# Reading a nanobody interface with a Fis-like protein

The target, a putative Fis-like DNA-binding protein from Gammaproteobacteria: MESRAIAAQSDRSGSAQPSESESAGVGPIQACVRETLVDYFARLNGYECLDLYRMVLEEVELPLLQVVMAESGGNQSKAARMLGINRGTLRKKLRQYGLED

The starting binder, a nanobody of 121 residues: QVQLVESGGALVQPGGSLRLSCAASGFFVAVYVMRWYRQAPGKEREWVAGIGALSGTTSYEDSVEGRFTISRDDARNTVYLQMNSLKPEDTAVYYCAAGSGFSFTREPQYWGQGTQVTVSS

Predicted starting complex, target first:
């Protein structure tokens, strides 16, 4: 299944084929992470993979914080409760991603 | 060892076009976030455009959006910046930069030496 190497601007939207049978009974977040990592390793071309844990966590944490902060109207105490973390931890993460006011 | 080598900088007239190239070695461009920055004389380096790993989502600084296009040629391990409708304020040294990650969350880790673009009548 190598025909997908079409152009430099790969527009493969994570909707490609093989993940469906592998993701039976799993949610969309789990399936997305699996599909992305399978694609990543397929393209790694023998180079080292470093810091993958943080790379993946950052992809998930950023939208999680963005959506919850929007839902809480910018109220950090409310967002922290929704996230199940203390406000100090939330503030640190917001700073990390440049989402602080 | 990672290297990024920019080329294609030139003197062009306002309204002209130019394509910059960034040849990478030591890593595969498709699994890195690739970016272009520029630095005009006496100014701070500023981000211009970026292309994400894998699917290659692109993003542009407001003043160049619609005029500049970043693209990636995986077979040549090269990133391009197509610059159209060039203006004198686009005059700068243009730098290619690379960083790990899937999107633009992280800062660049590697930088090229730069290529000079001059837009002048």
């Amino acid at each position: 299944m190598e025909s997908r190497a079409i152009a430099a601007q790969s527009d493969r939207s994570g909707s490609a084929q093989p993940s469906e049978s592998e993701s039976a009974g799993v949610g969309p977040i789990q399936a997305c992470v699996r599909e992305t990592l399978v694609d990543y390793f397929a393209r790694l071309n023998g180079y080292e993979c470093l810091d993958l844990y943080r790379m993946v966590l950052e992809e998930v944490e950023l939208p999680l914080l963005q959506v919850v902060m929007a839902e809480s109207g910018g109220n950090q105490s409310k967002a922290a409760r929704m996230l199940g973390i203390n406000r100090g931890t939330l503030r640190k993460k917001l700073r990390q991603y440049g989402l602080e006011d | 060892q990672v290297q990024l080598v920019e080329s294609g900088g030139a003197l062009v007239q306002p309204g002209g076009s130019l394509r910059l190239s960034c040849a990478a070695s030591g890593f595969f461009v498709a699994v890195y976030v690739m970016r272009w920055y520029r630095q005009a004389p006496g100014k701070e380096r500023e981000w211009v455009a970026g292309i994400g790993a894998l699917s290659g989502t692109t993003s542009y600084e407001d003043s160049v959006e619609g005029r500049f296009t970043i693209s990636r040629d995986d077979a040549r391990n090269t990133v391009y910046l197509q610059m159209n409708s060039l203006k004198p304020e686009d005059t700068a040294v243009y730098y290619c930069a690379a960083g790990s990650g899937f999107s633009f969350t992280r800062e660049p880790q590697y930088w090229g030496q730069g290529t000079q673009v001059t837009v002048s009548s």

The site on the target is mostly helical. One stretch presents Thr36, Asp39, Tyr40, Arg43 and Leu44, and a loop adds Tyr47, Leu50 and Asp51. The next stretch mixes nonpolar Leu52, Met55, Val56 and Leu62 with charged Arg54, Glu58 and Glu59, and Tyr97 lies nearby. The nanobody meets this surface with its three binding loops, CDR1 to CDR3, while its framework Asp74 forms a salt bridge with target Arg43.

All structures and binding effects here are model predictions, not experimental findings. Residues are numbered sequentially along each chain, not by an antibody scheme. Each variant is built from and compared with the best design so far, called the reference.

## F28P

Binder Phe28, in CDR1, rests against target Tyr47. What happens to binding if we introduce F28P?

Predicted binding increases greatly, and this variant becomes the reference. Pro28 touches both Leu44 and Tyr47 of the target, while binder Ala30, Leu54 and Thr105 gain contacts with target Arg43, Asp39 and Leu62, respectively. Proline restricts the backbone, which may help the whole loop settle against the site.

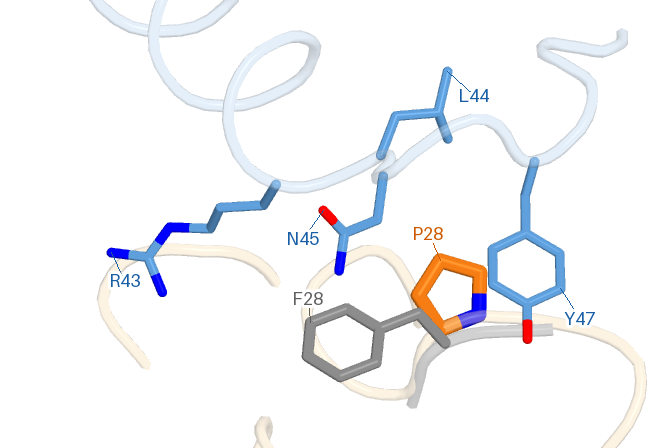
F28P beside target Arg43, Leu44 and Tyr47, with the old side chain gray, the new one orange and target residues blue. These views use one predicted model apiece and draw its polar contacts as dashes; a bond that most other predictions lack is treated as absent in the text.

## V31Y

Binder Val31, in CDR1, nestles among target Tyr40, Arg43 and Leu44. With V31Y swapped in, does the binder hold on any differently?

Yes, it is predicted to lose much of its hold, so Val31 stays. The variant cannot be placed reliably on the target. Tyrosine is probably too bulky for the space that valine fills.

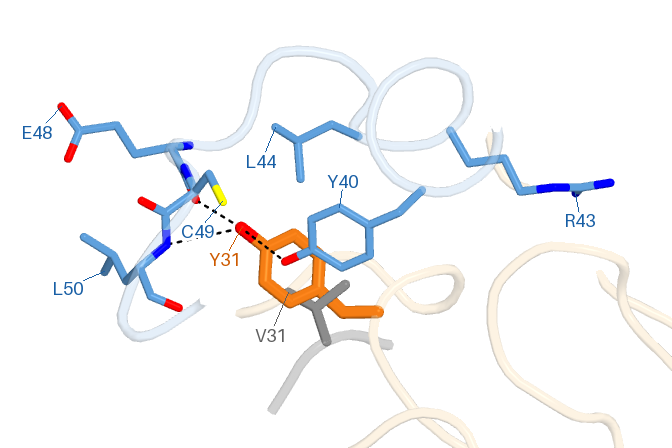
V31Y among target Tyr40, Arg43, Leu44 and Leu50.

## L54N/S100L/T105I

Binder Leu54, in CDR2, lies against target Thr36, Asp39 and Tyr40 and makes a backbone hydrogen bond to Arg43. In CDR3, Ser100 grazes target Met55 and Thr105 touches target Leu62. Is L54N/S100L/T105I beneficial, detrimental or neutral?

Beneficial, by prediction, and all three edits enter the reference. Asn54 hydrogen-bonds to the backbone of target Thr36 and touches Asp39, Tyr40 and Arg43. Leu100 covers target Leu50 and Met55, and Ile105 meets target Glu58, Glu59 and Leu62. Extra nonpolar packing by CDR3 plausibly helps, though no edit can be credited alone.

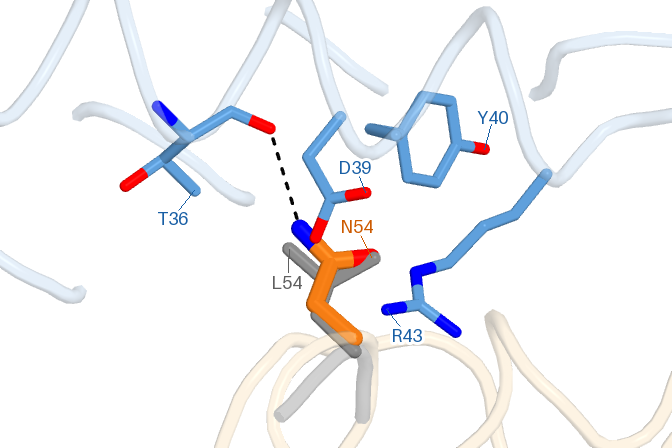
L54N beside target Thr36, Asp39, Tyr40 and Arg43.

## G26F/V31H/F102V

In CDR1, Gly26 skims target Tyr47 and Val31 contacts target Tyr40, Arg43 and Leu44. In CDR3, Phe102 is surrounded by target Thr36, Tyr40, Leu52, Met55, Val56 and Glu59. Does G26F/V31H/F102V compromise binding relative to the reference?

Yes, predicted binding suffers severely, and the edits are dropped. No dependable bound structure emerges. Valine may underfill the pocket around Phe102, and histidine may crowd its neighbors, but the effects cannot be separated.

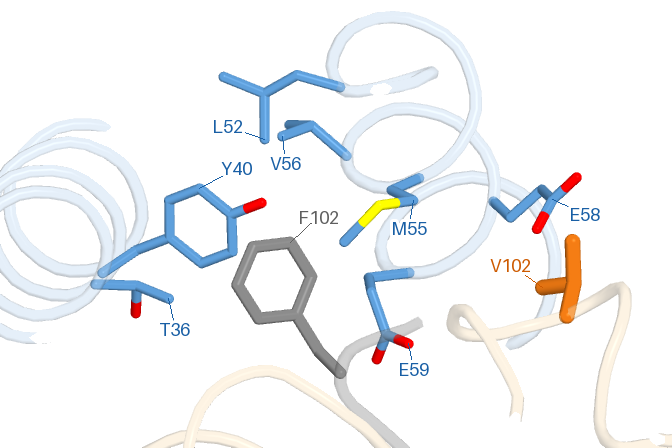
F102V laid onto the earlier design's pose, near target Tyr40, Leu52, Met55 and Val56.

## P28T/I105G

Binder Pro28 contacts target Leu44 and Tyr47, while binder Ile105 lies along target Glu58, Glu59 and Leu62. Suppose we introduce P28T/I105G: what happens to binding?

Predicted binding decreases sharply, and the reference stands. The binder shifts on the target, with Thr28 keeping proline's partners but Gly105 making no lasting contact. Lost isoleucine packing and more flexible loops could both contribute.

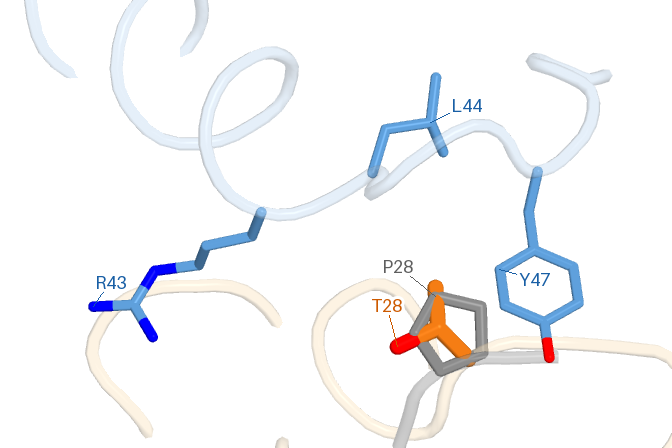
P28T next to target Arg43, Leu44 and Tyr47.

## P28F/I105S

Here binder Pro28, against target Leu44 and Tyr47, returns to phenylalanine, and binder Ile105, against target Glu58, Glu59 and Leu62, becomes serine. Does the grip change?

Yes, the modelled grip is far weaker, and neither edit is kept. The bound arrangement is uncertain. Phe28 has already fared worse than proline, and a small polar serine may add to the cost.

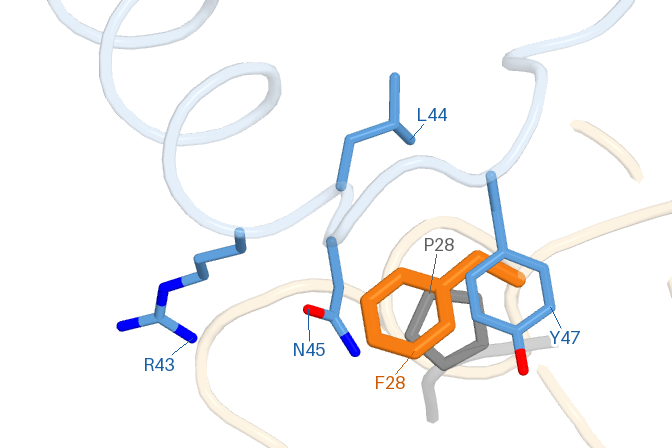
P28F with target Arg43, Leu44, Asn45 and Tyr47.

## L100W/F102E

Binder Leu100 covers target Leu50 and Met55, and binder Phe102 fills the pocket lined by target Tyr40, Leu52, Met55 and Val56. Which describes L100W/F102E: beneficial, detrimental or neutral?

Strongly detrimental in the prediction, so the reference is unchanged. There is no trustworthy placement from which to read contacts. Burying a charged glutamate among nonpolar groups, close to target Glu59, is probably costly, and tryptophan's share is unknown.

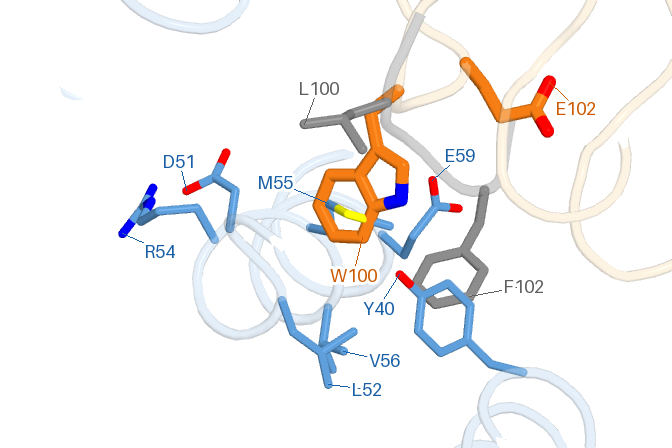
L100W/F102E laid onto the earlier design's pose, with target Tyr40, Asp51, Met55 and Glu59.

## G26H/G101R/R106Q

Binder Gly26 and Gly101 lightly brush target Tyr47 and Met55, respectively. Arg106, in CDR3 like Gly101, forms salt bridges with target Asp51 and Glu58. Does G26H/G101R/R106Q compromise binding?

Yes, computed binding is far poorer, and the variant is set aside. His26 remains marginal and Gln106 has no steady partner. Arg101 takes over both salt bridges and touches target Met55, but sits near the positive target Arg54.

Binder Tyr32 gains packing and a hydrogen bond with target Tyr40, and Ala30 trades packing for a backbone hydrogen bond to target Arg43. Binder Pro28 loses target Leu44, and Asn54 loses its bond to target Thr36. The relocated charge may bring repulsion and disturb the other loops.

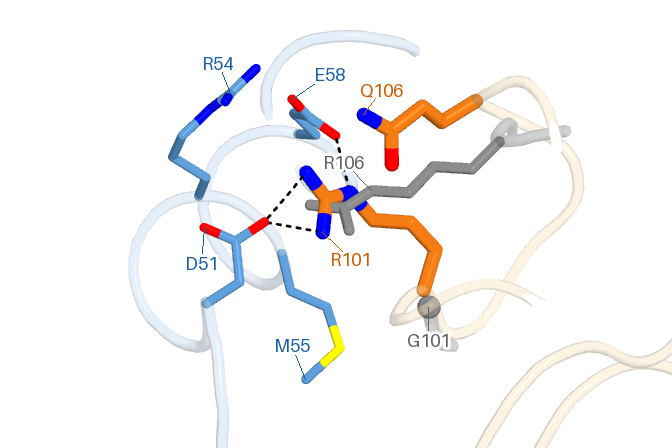
G101R/R106Q facing target Asp51, Arg54, Met55 and Glu58.

## L100V/S103N

Binder Leu100 spans target Leu50 and Met55, and Ser103, also in CDR3, hydrogen-bonds to target Glu59 through both backbone and side chain. What does introducing L100V/S103N do to binding?

Binding is predicted to fall steeply, so both edits are discarded. Val100 reaches only target Met55. Asn103 still touches and hydrogen-bonds to target Glu59, but the backbone bond disappears, as does binder Ile105's contact with that glutamate. Either edit could loosen the fit of CDR3.

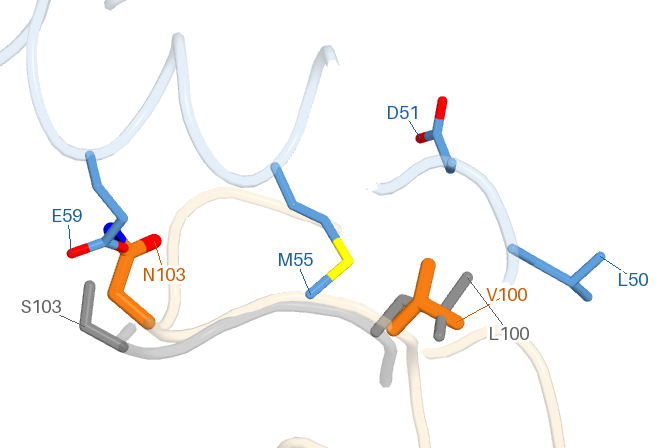
L100V/S103N beside target Leu50, Asp51, Met55 and Glu59.

## F27W/F102N

Binder Phe27, in CDR1, only just reaches target Tyr47, whereas binder Phe102 sits in the pocket between target Tyr40 and Met55. If we swap in F27W/F102N, does the binder hold on differently?

Yes, it is expected to hold far less well, and the reference remains. Its position on the target is unresolved. A small polar asparagine seems a poor substitute for the phenyl ring, although Trp27 may also matter.

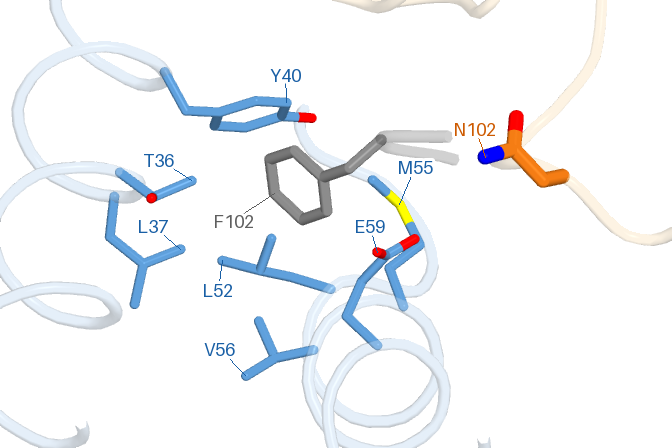
F102N laid onto the earlier design's pose, among target Thr36, Tyr40, Leu52 and Met55.

## G52T/N54L

In CDR2, binder Gly52 has no consistent target contact. Binder Asn54 bonds to the backbone of target Thr36 and touches Asp39, Tyr40 and Arg43. Would you call G52T/N54L beneficial, detrimental or neutral?

Beneficial, as modelled, and this variant becomes the reference. The restored Leu54 lies against target Thr36, Asp39 and Tyr40 and regains its backbone hydrogen bond to Arg43. Thr52 has no steady partner either. Leucine may suit this helix face better, or threonine may shape the loop indirectly.

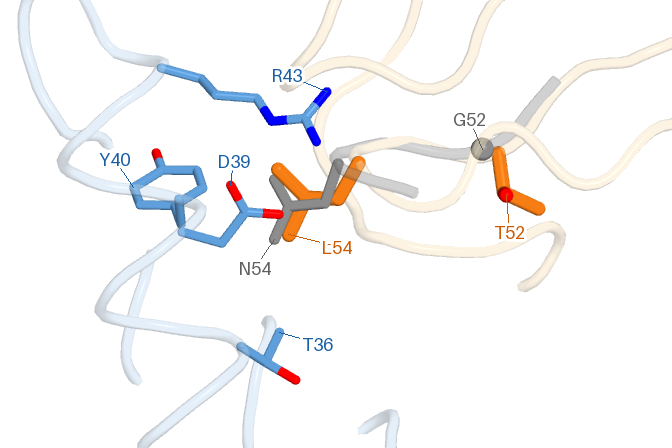
G52T/N54L with target Thr36, Asp39, Tyr40 and Arg43.

## L54I

Binder Leu54 now contacts target Thr36, Asp39, Tyr40 and Arg43. Does changing it to its isomer, isoleucine, compromise binding?

No, predicted binding roughly matches the reference, which keeps leucine. Ile54 retains target Asp39 and Tyr40 but loses Thr36 and the bond to Arg43, while binder Phe102 loses target Val56. Those particular contacts appear dispensable when a similar nonpolar side chain occupies the spot.

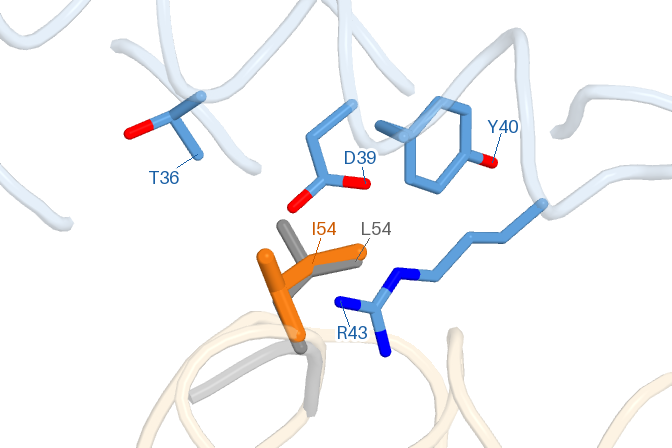
L54I against target Thr36, Asp39, Tyr40 and Arg43.

## A30T/G101V

Binder Ala30, in CDR1, leans on target Arg43, and binder Gly101 grazes target Met55. What happens to binding with A30T/G101V?

Computed binding decreases greatly, and neither edit carries forward. Thr30 scarcely meets target Arg43, and Val101 only skims target Met55 and Glu58. Binder Tyr32 and Arg106 gain contacts with target Met55 and Arg54, respectively. However, binder Asp74 loses its salt bridge, Leu54 loses target Asp39, and Leu100 loses target Leu50. Branched side chains at these small positions may distort the loops.

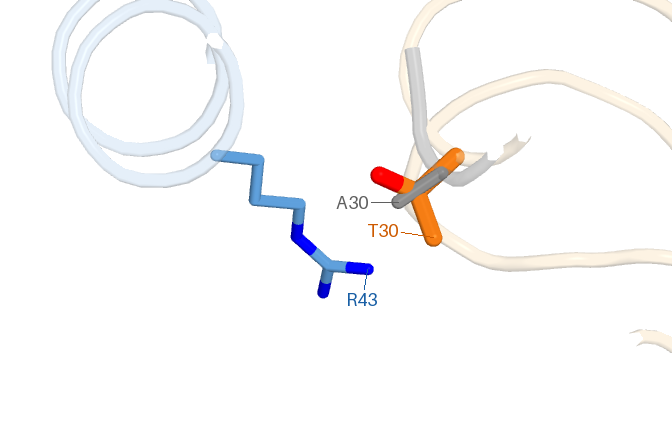
A30T beside target Arg43.

## G26A/V31Y

Binder Gly26 is at the fringe of target Tyr47, and binder Val31 is tucked against target Tyr40, Arg43 and Leu44. Does G26A/V31Y alter the binder's hold?

Yes, the predicted hold is much weaker, so the reference stays. Ala26 makes no stable contact. Tyr31 touches target Tyr40 and Leu44 and hydrogen-bonds to Tyr40 and the backbones of Glu48 and Leu50. Yet the binder shifts, and its Pro28, Ala30 and Leu54 lose target Leu44, Arg43 and Asp39, respectively. As with V31Y alone, bulk is the likely problem, and new hydrogen bonds do not seem to repay it.

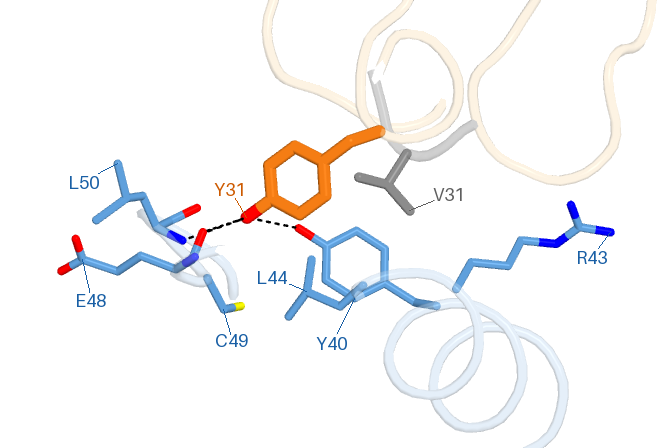
V31Y near target Tyr40, Leu44, Glu48 and Leu50.

## F102Y

Binder Phe102 contacts target Thr36, Tyr40, Leu52, Met55, Val56 and Glu59. F102Y adds a hydroxyl to its ring. Is that beneficial, detrimental or neutral?

Detrimental, by a large predicted margin, and phenylalanine is retained. Tyr102 keeps every partner except target Leu52. That modest change hardly explains the size of the drop, but the pocket may lack the room or a hydrogen-bond partner for a hydroxyl.

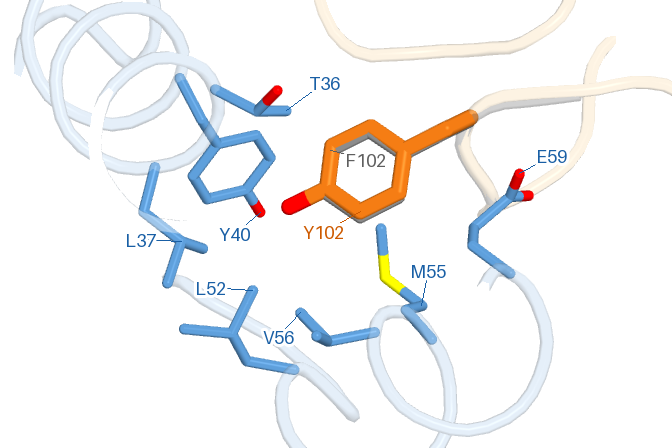
F102Y among target Tyr40, Leu52, Met55 and Val56.

## R106L

Binder Arg106 pairs its positive charge with target Asp51 and Glu58. Does R106L compromise binding relative to the reference?

Yes, modelled binding is far worse, so arginine stays. Leu106 merely brushes target Glu58. Binder Leu100 slips from target Leu50 to Asp51, and Phe102 loses target Leu52. This lone edit suggests that the salt bridges supply attraction and also help position CDR3.

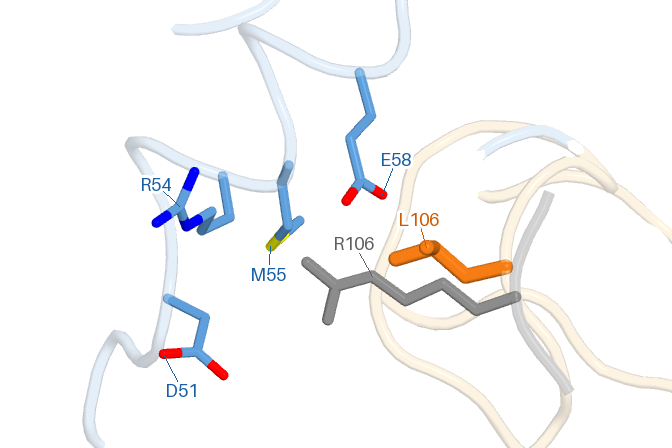
R106L facing target Asp51, Arg54, Met55 and Glu58.

## F27L/F102V/R106S

Binder Phe27 skims target Tyr47, Phe102 occupies the target's nonpolar pocket, and Arg106 bridges target Asp51 and Glu58. If we introduce F27L/F102V/R106S, how does binding respond?

It is predicted to drop heavily, and the variant is not kept. Leu27 remains peripheral, Val102 retains only target Met55 and Glu59, and Ser106 hardly reaches target Glu58. Binder Ile105 also loses target Glu59. An underfilled pocket and missing salt bridges probably both contribute.

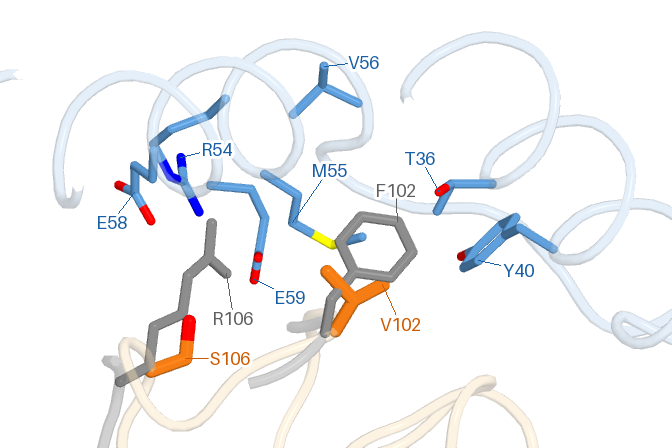
F102V/R106S with target Tyr40, Met55, Glu58 and Glu59.

## P28N/Y32S

In CDR1, Pro28 rests on target Leu44 and Tyr47, and Tyr32 makes glancing contact with target Leu50. With P28N/Y32S swapped in, does the binder grip any differently?

Yes, its expected grip weakens greatly, leaving the reference in place. Asn28 keeps target Tyr47 and bonds to the backbone of Arg43 but loses Leu44, while Ser32 has no lasting partner. Binder Ala30 and Leu100 lose target Arg43 and Leu50, respectively, and Phe102 trades target Thr36 for Leu37. Binder Ser103 and the Phe104 backbone gain hydrogen bonds to target Glu58 and Glu59. A less constrained CDR1 may unsettle packing across the interface.

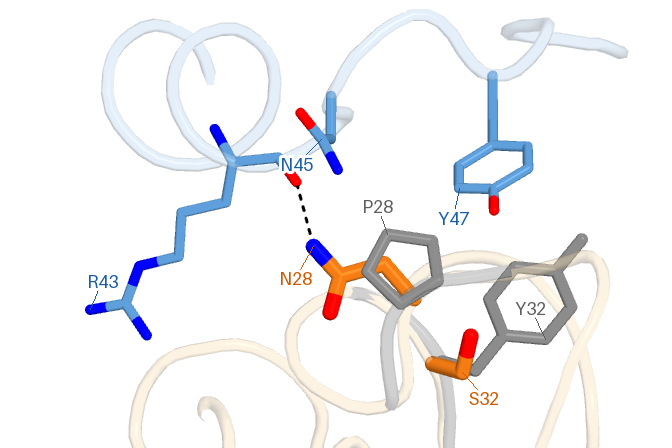
P28N/Y32S near target Arg43, Asn45 and Tyr47, with the old binder laid onto the new pose.

## The design with F28P/G52T/S100L/T105I

The best design in the series is the reference left by G52T/N54L: QVQLVESGGALVQPGGSLRLSCAASGFPVAVYVMRWYRQAPGKEREWVAGITALSGTTSYEDSVEGRFTISRDDARNTVYLQMNSLKPEDTAVYYCAAGLGFSFIREPQYWGQGTQVTVSS

It is predicted to bind far better than the start, and its interface is modelled with confidence.

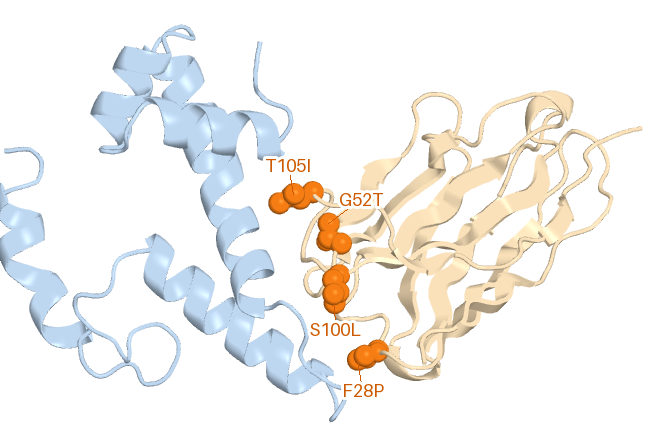
The whole final complex, with the target pale blue, the binder pale orange and the side chains that differ from the start as orange spheres.

## What this target wants from a binder

In CDR3, the predictions favor Phe102 in the pocket formed by target Tyr40, Leu52, Met55 and Val56, and Arg106 opposite target Asp51 and Glu58. Single edits support both choices. Around them, they favor nonpolar Leu100 and Ile105, with Ser103 bonded to target Glu59, although this evidence comes from combined edits.

In CDR1, they favor compact residues: Pro28 against target Leu44 and Tyr47, and Ala30 and Val31 beside target Arg43, which also pairs with framework Asp74. In CDR2, leucine or isoleucine serves at position 54, while the separate value of Thr52 is unknown.

The predictions argue against a bulky ring at binder position 31, a smaller or more polar residue at 102, and loss of the charge at 106. Variants that enlarge Gly101 or shrink Ile105 also fare poorly, though always alongside other edits. Added hydrogen bonds appear to be worth little when they come at the expense of close nonpolar packing.